Q: The target is a serine/threonine protein kinase from Paenibacillus, possibly just one domain of it: MKEYRLPEHAVKIGSGQQGTVYRIAADRCVKLYAKARYAELECEAYCRAEGSPILPDLYEAGADYIIMEYLDGETMQSRLRRTGRLTREDAAQILDTLDEMKKRKFARIDIALFHLFFYRGGKMKIIDLVHAYSQYCAVPIVLTEGLRRMNLLESFLEHVEALDSKRLRDWDELIKRSG

The starting design is a 64-residue minibinder: DEAPIFYAYFDFIDDNAGAGSTLRFLAKAFRAEMKEEGVDISDEDFETIIFMGKFFYPGSPLSQ

A model of the two together, with the target as the first chain:
């Protein structure tokens, strides 16, 4: 098995059950996976969704790691915490991201606010594709819970009503959560 | 910027769900495993992952 060797100045930028991410250059990071299965799933996801404007560039893949574009933009979570508001434009960008996932046939149509990055040219990009095709979830449960905890879910749903009211019927049971 | 415990729970369900498992049983088991790893799951997060499981396995007998 070929092992990835971290450069001396690699900086840890995140860790979790799936593995650990290090920034290894201004524009690159490496994700070292806890299980080879995760590396395989995420690499397959990059291949299946190749060409999508919401994906970071993938530079290299090994048995238990990938090297991908480092996204240094603000996350949607950070933006919403900083402004305290969710605008119609923010909602439209979230919906466009979910629509791109549908276009690419993701099984999981969901994204955490801290995995959704503002990118240059007014674009958005996402990370964490390990389960994009291996776990089914047609509704954005992590997204809406993040918004609920920030007291921005009602604002988001008002914008969605204005932008794409049919979407709300698809999310009906999600929206009726008592909590 | 850590991944939310929610995705860790989805992985846990994939690895541990079997015949006769309920979402509440799986959530209790997950909470216990995370505690052994030094992560305390709040009561709010506990009820949240049970709720989320309904959408992860729609129409499954896991809903209880």
């Amino acid at each position: 098995m070929k092992e990835y060797r971290l450069p001396e100045h690699a900086v840890k930028i995140g860790s979790g059950q799936q593995g650990t991410v290090y920034r290894i250059a201004a524009d690159r990071c490496v994700k070292l996976y806890a299980k080879a299965r995760y590396a395989e799933l995420e690499c397959e996801a990059y291949c299946r969704a190749e060409g999508s404007p919401i994906l970071p560039d993938l530079y290299e893949a090994g048995a238990d790691y990938i090297i991908m574009e480092y996204l240094d933009g603000e996350t949607m979570q950070s933006r919403l915490r900083r402004t305290g508001r969710l605008t119609r434009e923010d909602a439209a960008q979230i919906l466009d991201t979910l629509d791109e996932m549908k276009k690419r046939k993701f099984a999981r149509i969901d994204i955490a606010l801290f995995h959704l990055f503002f990118y240059r040219g007014g674009k958005m990009k996402i990370i964490d594709l390990v389960h994009a095709y291996s776990q089914y979830c047609a509704v954005p449960i992590v997204l809406t819970e993040g918004l609920r905890r920030m007291n921005l879910l009602e604002s988001f749903l008002e914008h969605v009503e204005a932008l794409d009211s049919k979407r709300l019927r698809d999310w009906d049971e999600l929206i009726k959560r008592s909590g | 910027d850590e991944a939310p415990i929610f995705y860790a729970y989805f992985d846990f369900i994939d690895d541990n769900a079997g015949a006769g498992s309920t979402l509440r049983f799986l959530a209790k088991a997950f909470r216990a495993e995370m505690k052994e790893e030094g992560v305390d799951i709040s009561d709010e997060d506990f009820e949240t992952i049970i709720f989320m499981g309904k959408f992860f396995y729609p129409g499954s007998p896991l809903s209880q």

How does it sit on the kinase?

A: All structures and outcomes here are model predictions, so experiments might show something different. The binder docks through helices 1 and 3. On helix 1, Phe6, Tyr7 and Phe10 gather around the target's Val142, while Asp11 and Asp14 hydrogen-bond to the target's His131 and Gln135, respectively. On helix 3, Met52 and Phe55 lie against the target's Ile141, and Glu44 and Asp45 form salt bridges with the target's Arg148 and Arg149.

Q: Is there any binding benefit from D45L?

A: None. It is predicted to be a severe liability. Asp45 on helix 3 pairs with the target's Arg149, and with leucine there the binder has no reliable pose. A hydrocarbon side chain cannot balance the arginine's charge, which probably explains the loss.

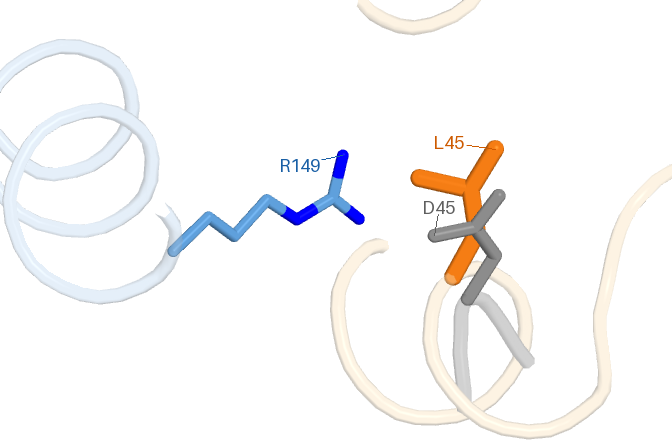
D45L beside the target's Arg149, with the old side chain in gray, the new one in orange and the target in blue. Each close-up shows one of several predicted models, with close polar atoms joined by dashes; the discussion ignores those that don't recur across predictions.

Q: Relative to the starting design, is the F55L variant a tighter or a looser binder?

A: Much looser, by prediction. Phe55 on helix 3 rests against the target's Val139, Ile141, Glu173 and Leu174, whereas the variant cannot be placed with confidence. Leucine is also hydrophobic, but may be too small to cover this broad patch.

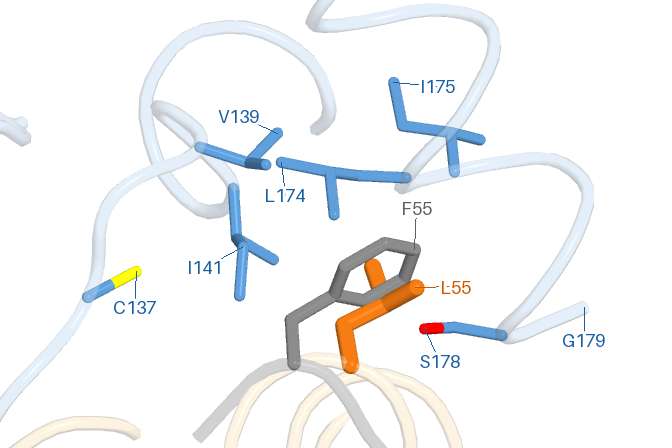
F55L among the target's Val139, Ile141, Leu174 and Ile175.

Q: Does the F56Y variant outperform the starting design at binding?

A: Yes, it is predicted to. This helix 3 ring lies against the target's Gln135 both before and after. Elsewhere, the binder's Ala3 meets the target's Phe114, and the binder's Asp14 stops packing against Gln135. A hydroxyl may suit these polar surroundings, though the contacts give no clear cause. F56Y is carried forward.

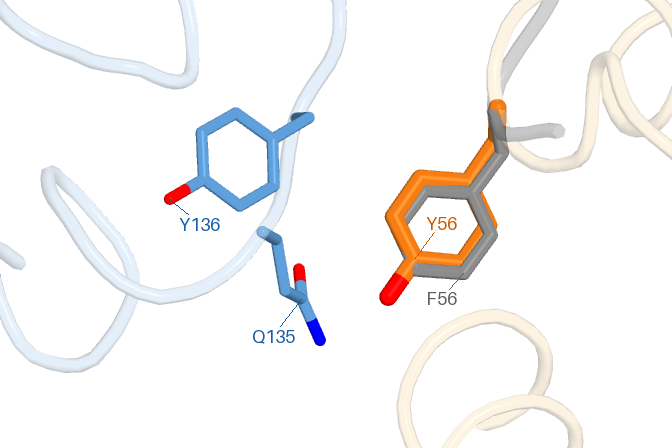
F56Y next to the target's Gln135 and Tyr136.

Q: Does adding D14K bring any benefit?

A: No, it is a predicted liability. Asp14 on helix 1 hydrogen-bonds to the target's Gln135, while lysine reaches the backbone of neighboring Ser134 instead. The binder's Phe10 also leaves the target's Ile141. A long, positive side chain seems a poor match here.

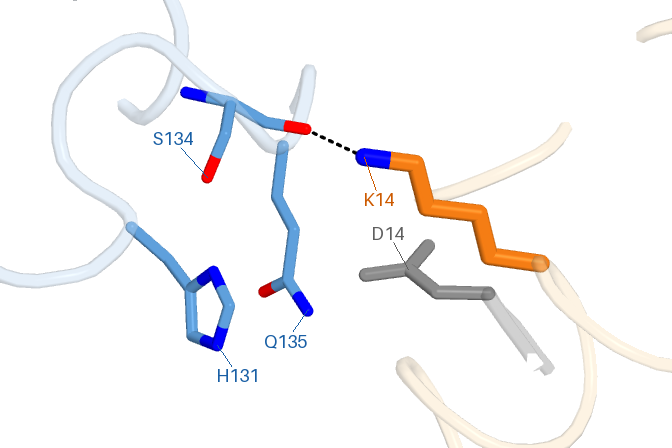
D14K with the target's His131, Ser134 and Gln135.

Q: Is the M52W variant tighter or looser than the best design so far?

A: Far looser in the model. Met52 on helix 3 nestles among the target's Ile141, Val142 and Glu145, and tryptophan leaves no convincing bound arrangement. Flexible methionine probably fits a space that a large, rigid ring system cannot.

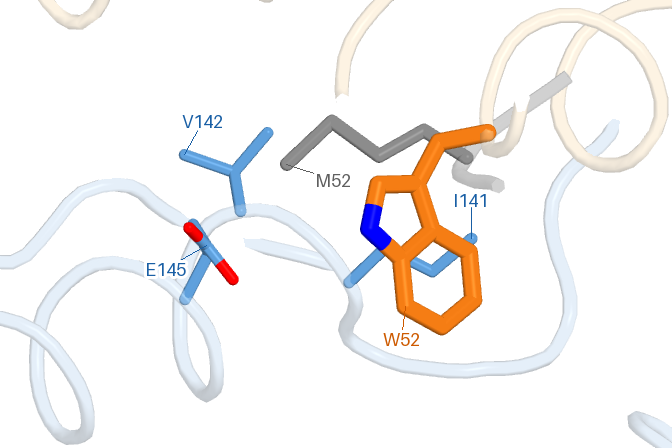
M52W against the target's Ile141, Val142 and Glu145.

Q: Does the T48K variant outperform the best design so far?

A: No, it is predicted to underperform badly. Thr48 on helix 3 sits against the target's Glu145, and the lysine variant finds no dependable pose. Lysine might seem a good partner for glutamate, but the target's Arg148 and Arg149 are nearby, so repulsion or crowding may prevail.

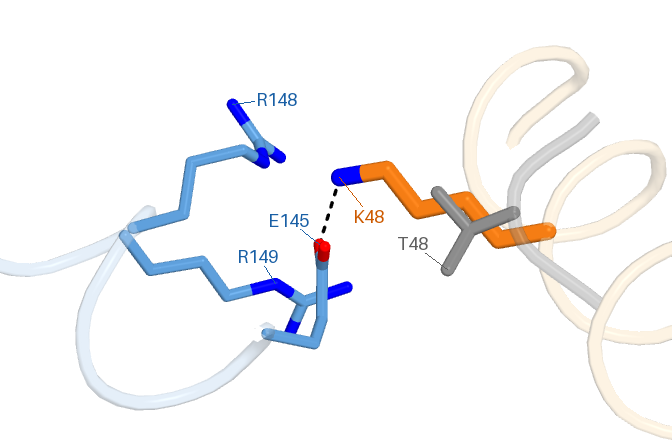
T48K near the target's Glu145, Arg148 and Arg149.

Q: Is anything gained from M34D?

A: Nothing; predicted binding weakens. Position 34 is on helix 2, where neither methionine nor aspartate keeps a lasting contact with the target. Even so, the binder's Phe10 loses the target's Ile141 and Val142. Aspartate is charged and a poor helix former, so it may disturb the binder's own fold.

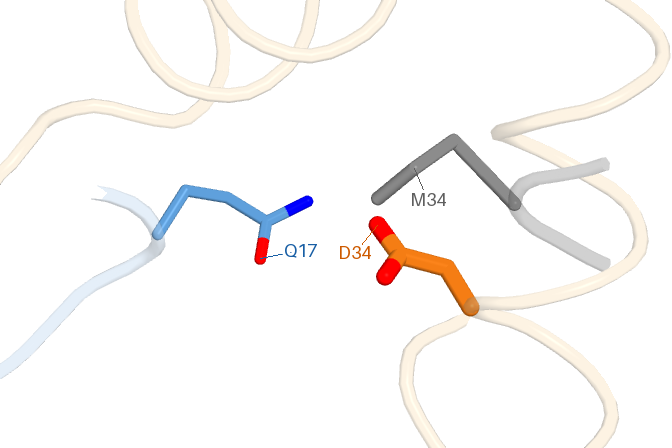
M34D, shown with the target's Gln17.

Q: Does D11A make the best design so far tighter or looser?

A: Much looser, as modelled. Asp11 on helix 1 hydrogen-bonds to the target's His131 and Gln135, which alanine only grazes. A methyl group cannot accept hydrogen bonds, so the mutation probably removes a polar anchor.

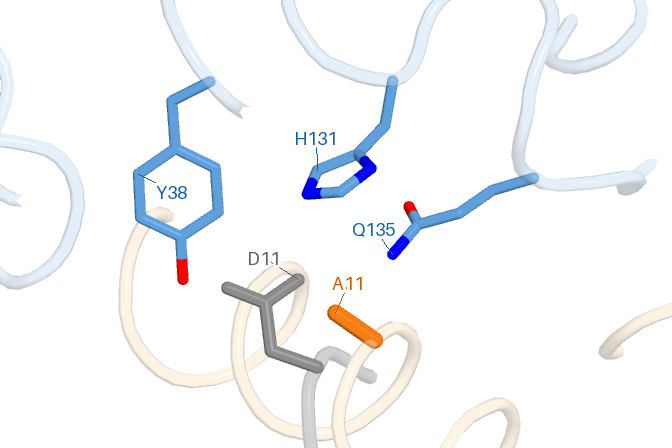
D11A facing the target's Tyr38, His131 and Gln135.

Q: Does the D14N variant bind better than the best design so far?

A: No, they are predicted to perform alike. Aspartate's hydrogen bond to the target's Gln135 gives way to glancing contact with that residue and nearby His131, while the binder's Tyr56 gains a hydrogen bond to the target's Asp110. Together with D14K, this suggests that position 14 can spare its negative charge but dislikes lysine. Asp14 stays.

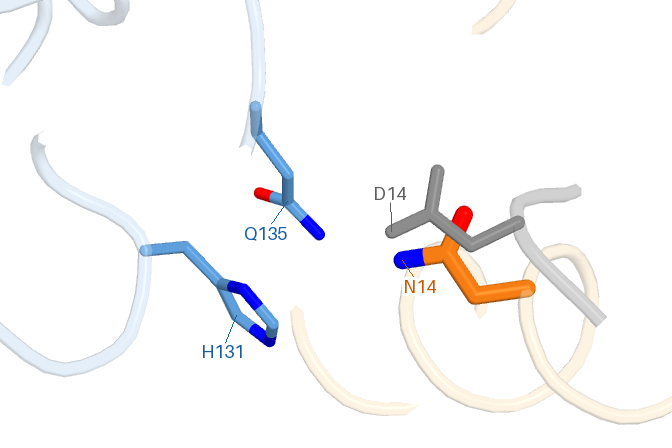
D14N beside the target's His131 and Gln135.

Q: Any binding benefit from E37N?

A: None. The computed penalty is large. Neither side chain at this helix 2 position engages the target steadily, yet the binder's Phe10, Asp11 and Phe55 lose contact with the target's Ile141, Gln135 and Val139, respectively. Other contacts form, so the size of the drop is unexplained. Asparagine may destabilize the helix.

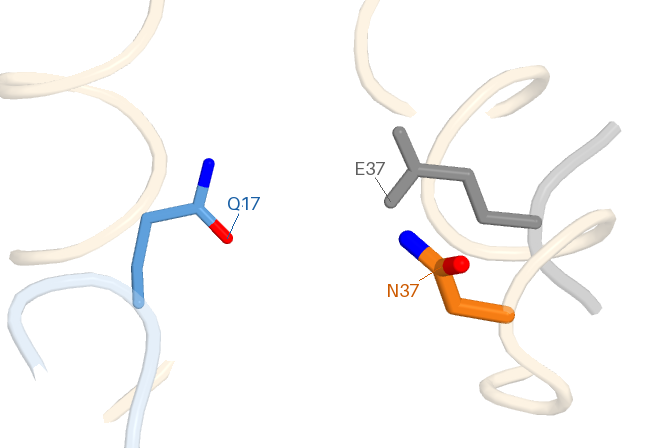
E37N, shown with the target's Gln17.

Q: Against the best design so far, is the F10A variant tighter or looser?

A: It is expected to be far looser. Phe10 on helix 1 covers the target's Ile141 and Val142, and with alanine the binder's placement becomes uncertain. Removing the ring likely leaves a gap over this hydrophobic surface.

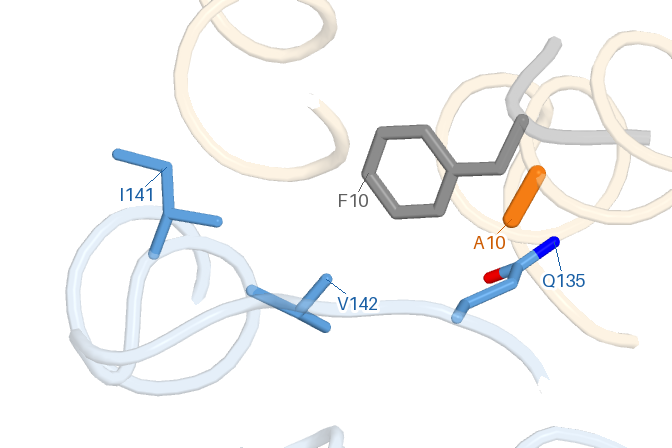
F10A with the target's Gln135, Ile141 and Val142.

Q: Does the P4R variant outperform the best design so far?

A: Yes, its predicted binding is stronger. In the F56Y design, Pro4 on helix 1 has no stable partner, whereas arginine lies against the target's Phe114. The binder's Glu2 and Asp15 also gain salt bridges to the target's Arg149 and Lys35, although the binder's Phe10 loosens its hold. Arginine's flat, positive end suits aromatic rings, which may contribute. P4R joins F56Y.

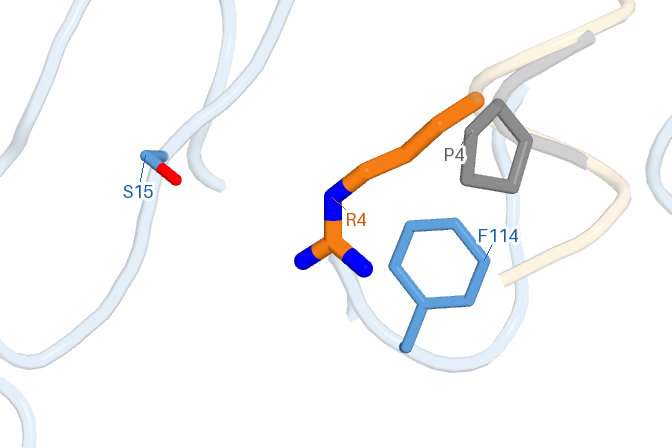
P4R near the target's Ser15 and Phe114.

Q: On top of F56Y+P4R, is there a benefit from Y7R?

A: No, the model makes it a major liability. Tyr7 on helix 1 touches the target's Ala112 and Val142 and hydrogen-bonds to that alanine's backbone. With arginine, no trustworthy pose emerges. The site probably needs the ring, and a positive charge may be unwelcome near the target's Arg108.

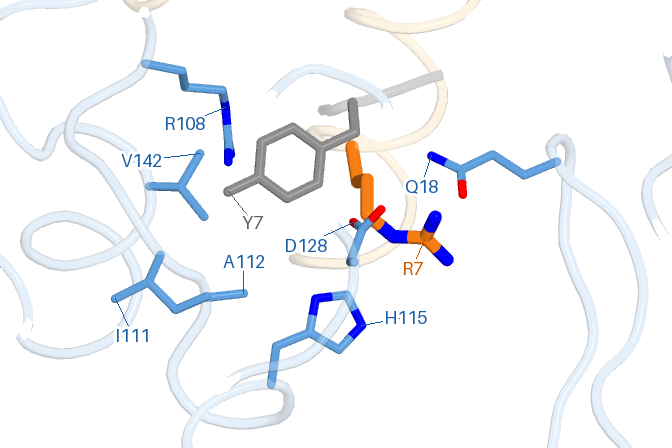
Y7R amid the target's Arg108, Ala112, His115 and Val142.

Q: Is the F6R variant a tighter or a looser binder than the best design so far?

A: Looser, according to the prediction. Phe6 on helix 1 leans on the target's Val142 and Glu145. Arginine instead lies against the target's Arg149, and the binder's Asp11 and Asp14 lose their hydrogen bonds to the target's Gln135. Trading nonpolar packing for adjacent positive charges is the likely cost.

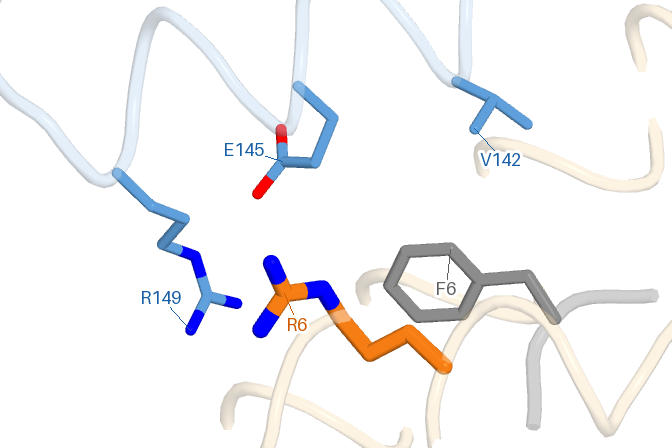
F6R with the target's Val142, Glu145 and Arg149.

Q: With Arg4 now in the binder, does F10A outperform the best design so far?

A: No, it again falls far short in predicted binding. Here Phe10 only brushes the target's Gln135 and Val142, and alanine holds no contact. The binder's Arg4 comes off the target's Phe114, and hydrogen bonds to Gln135 disappear. Bulk at position 10 may support the surrounding interface even when direct contact is light.

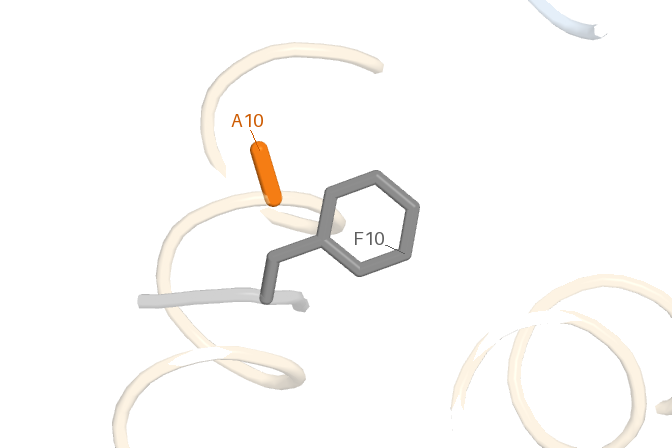
F10A with the old binder laid onto the new pose, and no target residue close enough to draw.

Q: Does binding gain anything from Y56Q?

A: No, it is predicted to suffer. In the best design so far, Tyr56 contacts the target's Arg108, Gln135, Cys137 and Ile141 and hydrogen-bonds to its Asp110. Glutamine makes only a hydrogen bond to the backbone of the target's Tyr136. Polarity alone apparently cannot replace the ring's packing.

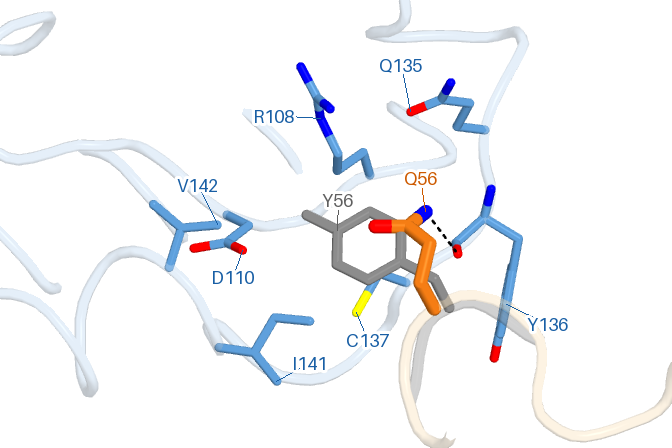
Y56Q among the target's Arg108, Asp110, Gln135, Tyr136, Cys137 and Ile141.

Q: Relative to the best design so far, is the F10L variant tighter or looser?

A: Much tighter, by prediction. Where phenylalanine skims the target's Gln135 and Val142, leucine settles against Gln135. The binder's Glu2 gains contact with the target's Glu145, and the binder's Glu44 forms a salt bridge with the target's Arg149, although hydrogen bonds to Gln135 are lost. Leucine may supply the bulk that alanine lacks while letting the helices seat better than the ring does. F10L is kept.

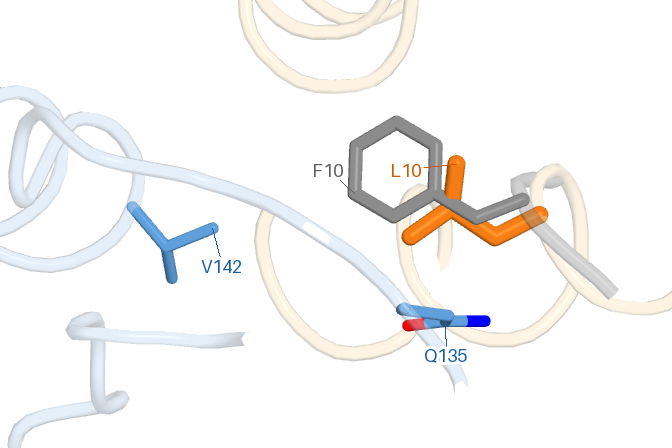
F10L beside the target's Gln135 and Val142.

Q: Which design ranks best overall?

A: F56Y+P4R+F10L, which is predicted to bind far better than the starting design and has a confidently modelled interface. Its sequence is: DEARIFYAYLDFIDDNAGAGSTLRFLAKAFRAEMKEEGVDISDEDFETIIFMGKFYYPGSPLSQ

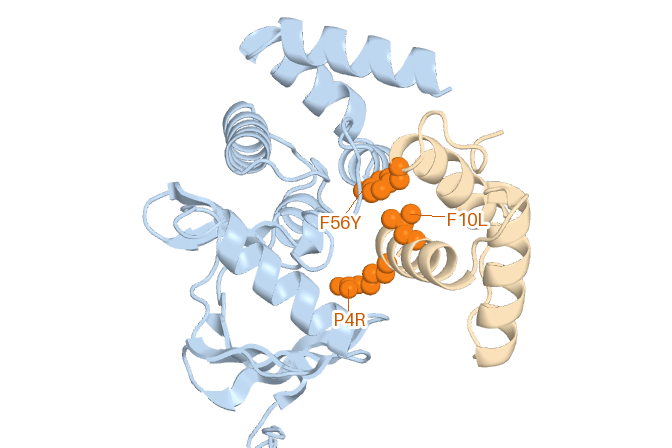
The whole final complex, with the target in pale blue, the binder in pale orange and the side chains from F56Y+P4R+F10L as orange spheres.

Q: What does this target want from a binder?

A: The predictions favor close-fitting nonpolar cover over the target's Val139, Ile141 and Val142. The binder supplies it with tyrosine at 7, flexible methionine at 52 and phenylalanine at 6 and 55. Tyrosine at 56 combines packing with a hydrogen bond to the target's Asp110. Size matters in both directions: leucine beats alanine and phenylalanine at 10, but fares poorly at 55, as does tryptophan at 52.

Around that core, they favor aspartate at 11 for the target's His131, aspartate at 45 for its Arg149, compact threonine at 48, and arginine at 4 against its Phe114. Position 14 accepts aspartate or asparagine.

They disfavor long, positive side chains at binder positions 6, 7, 14 and 48. They also favor keeping Met34 and Glu37 on helix 2, where mutations weaken predicted binding even without steady contact with the target.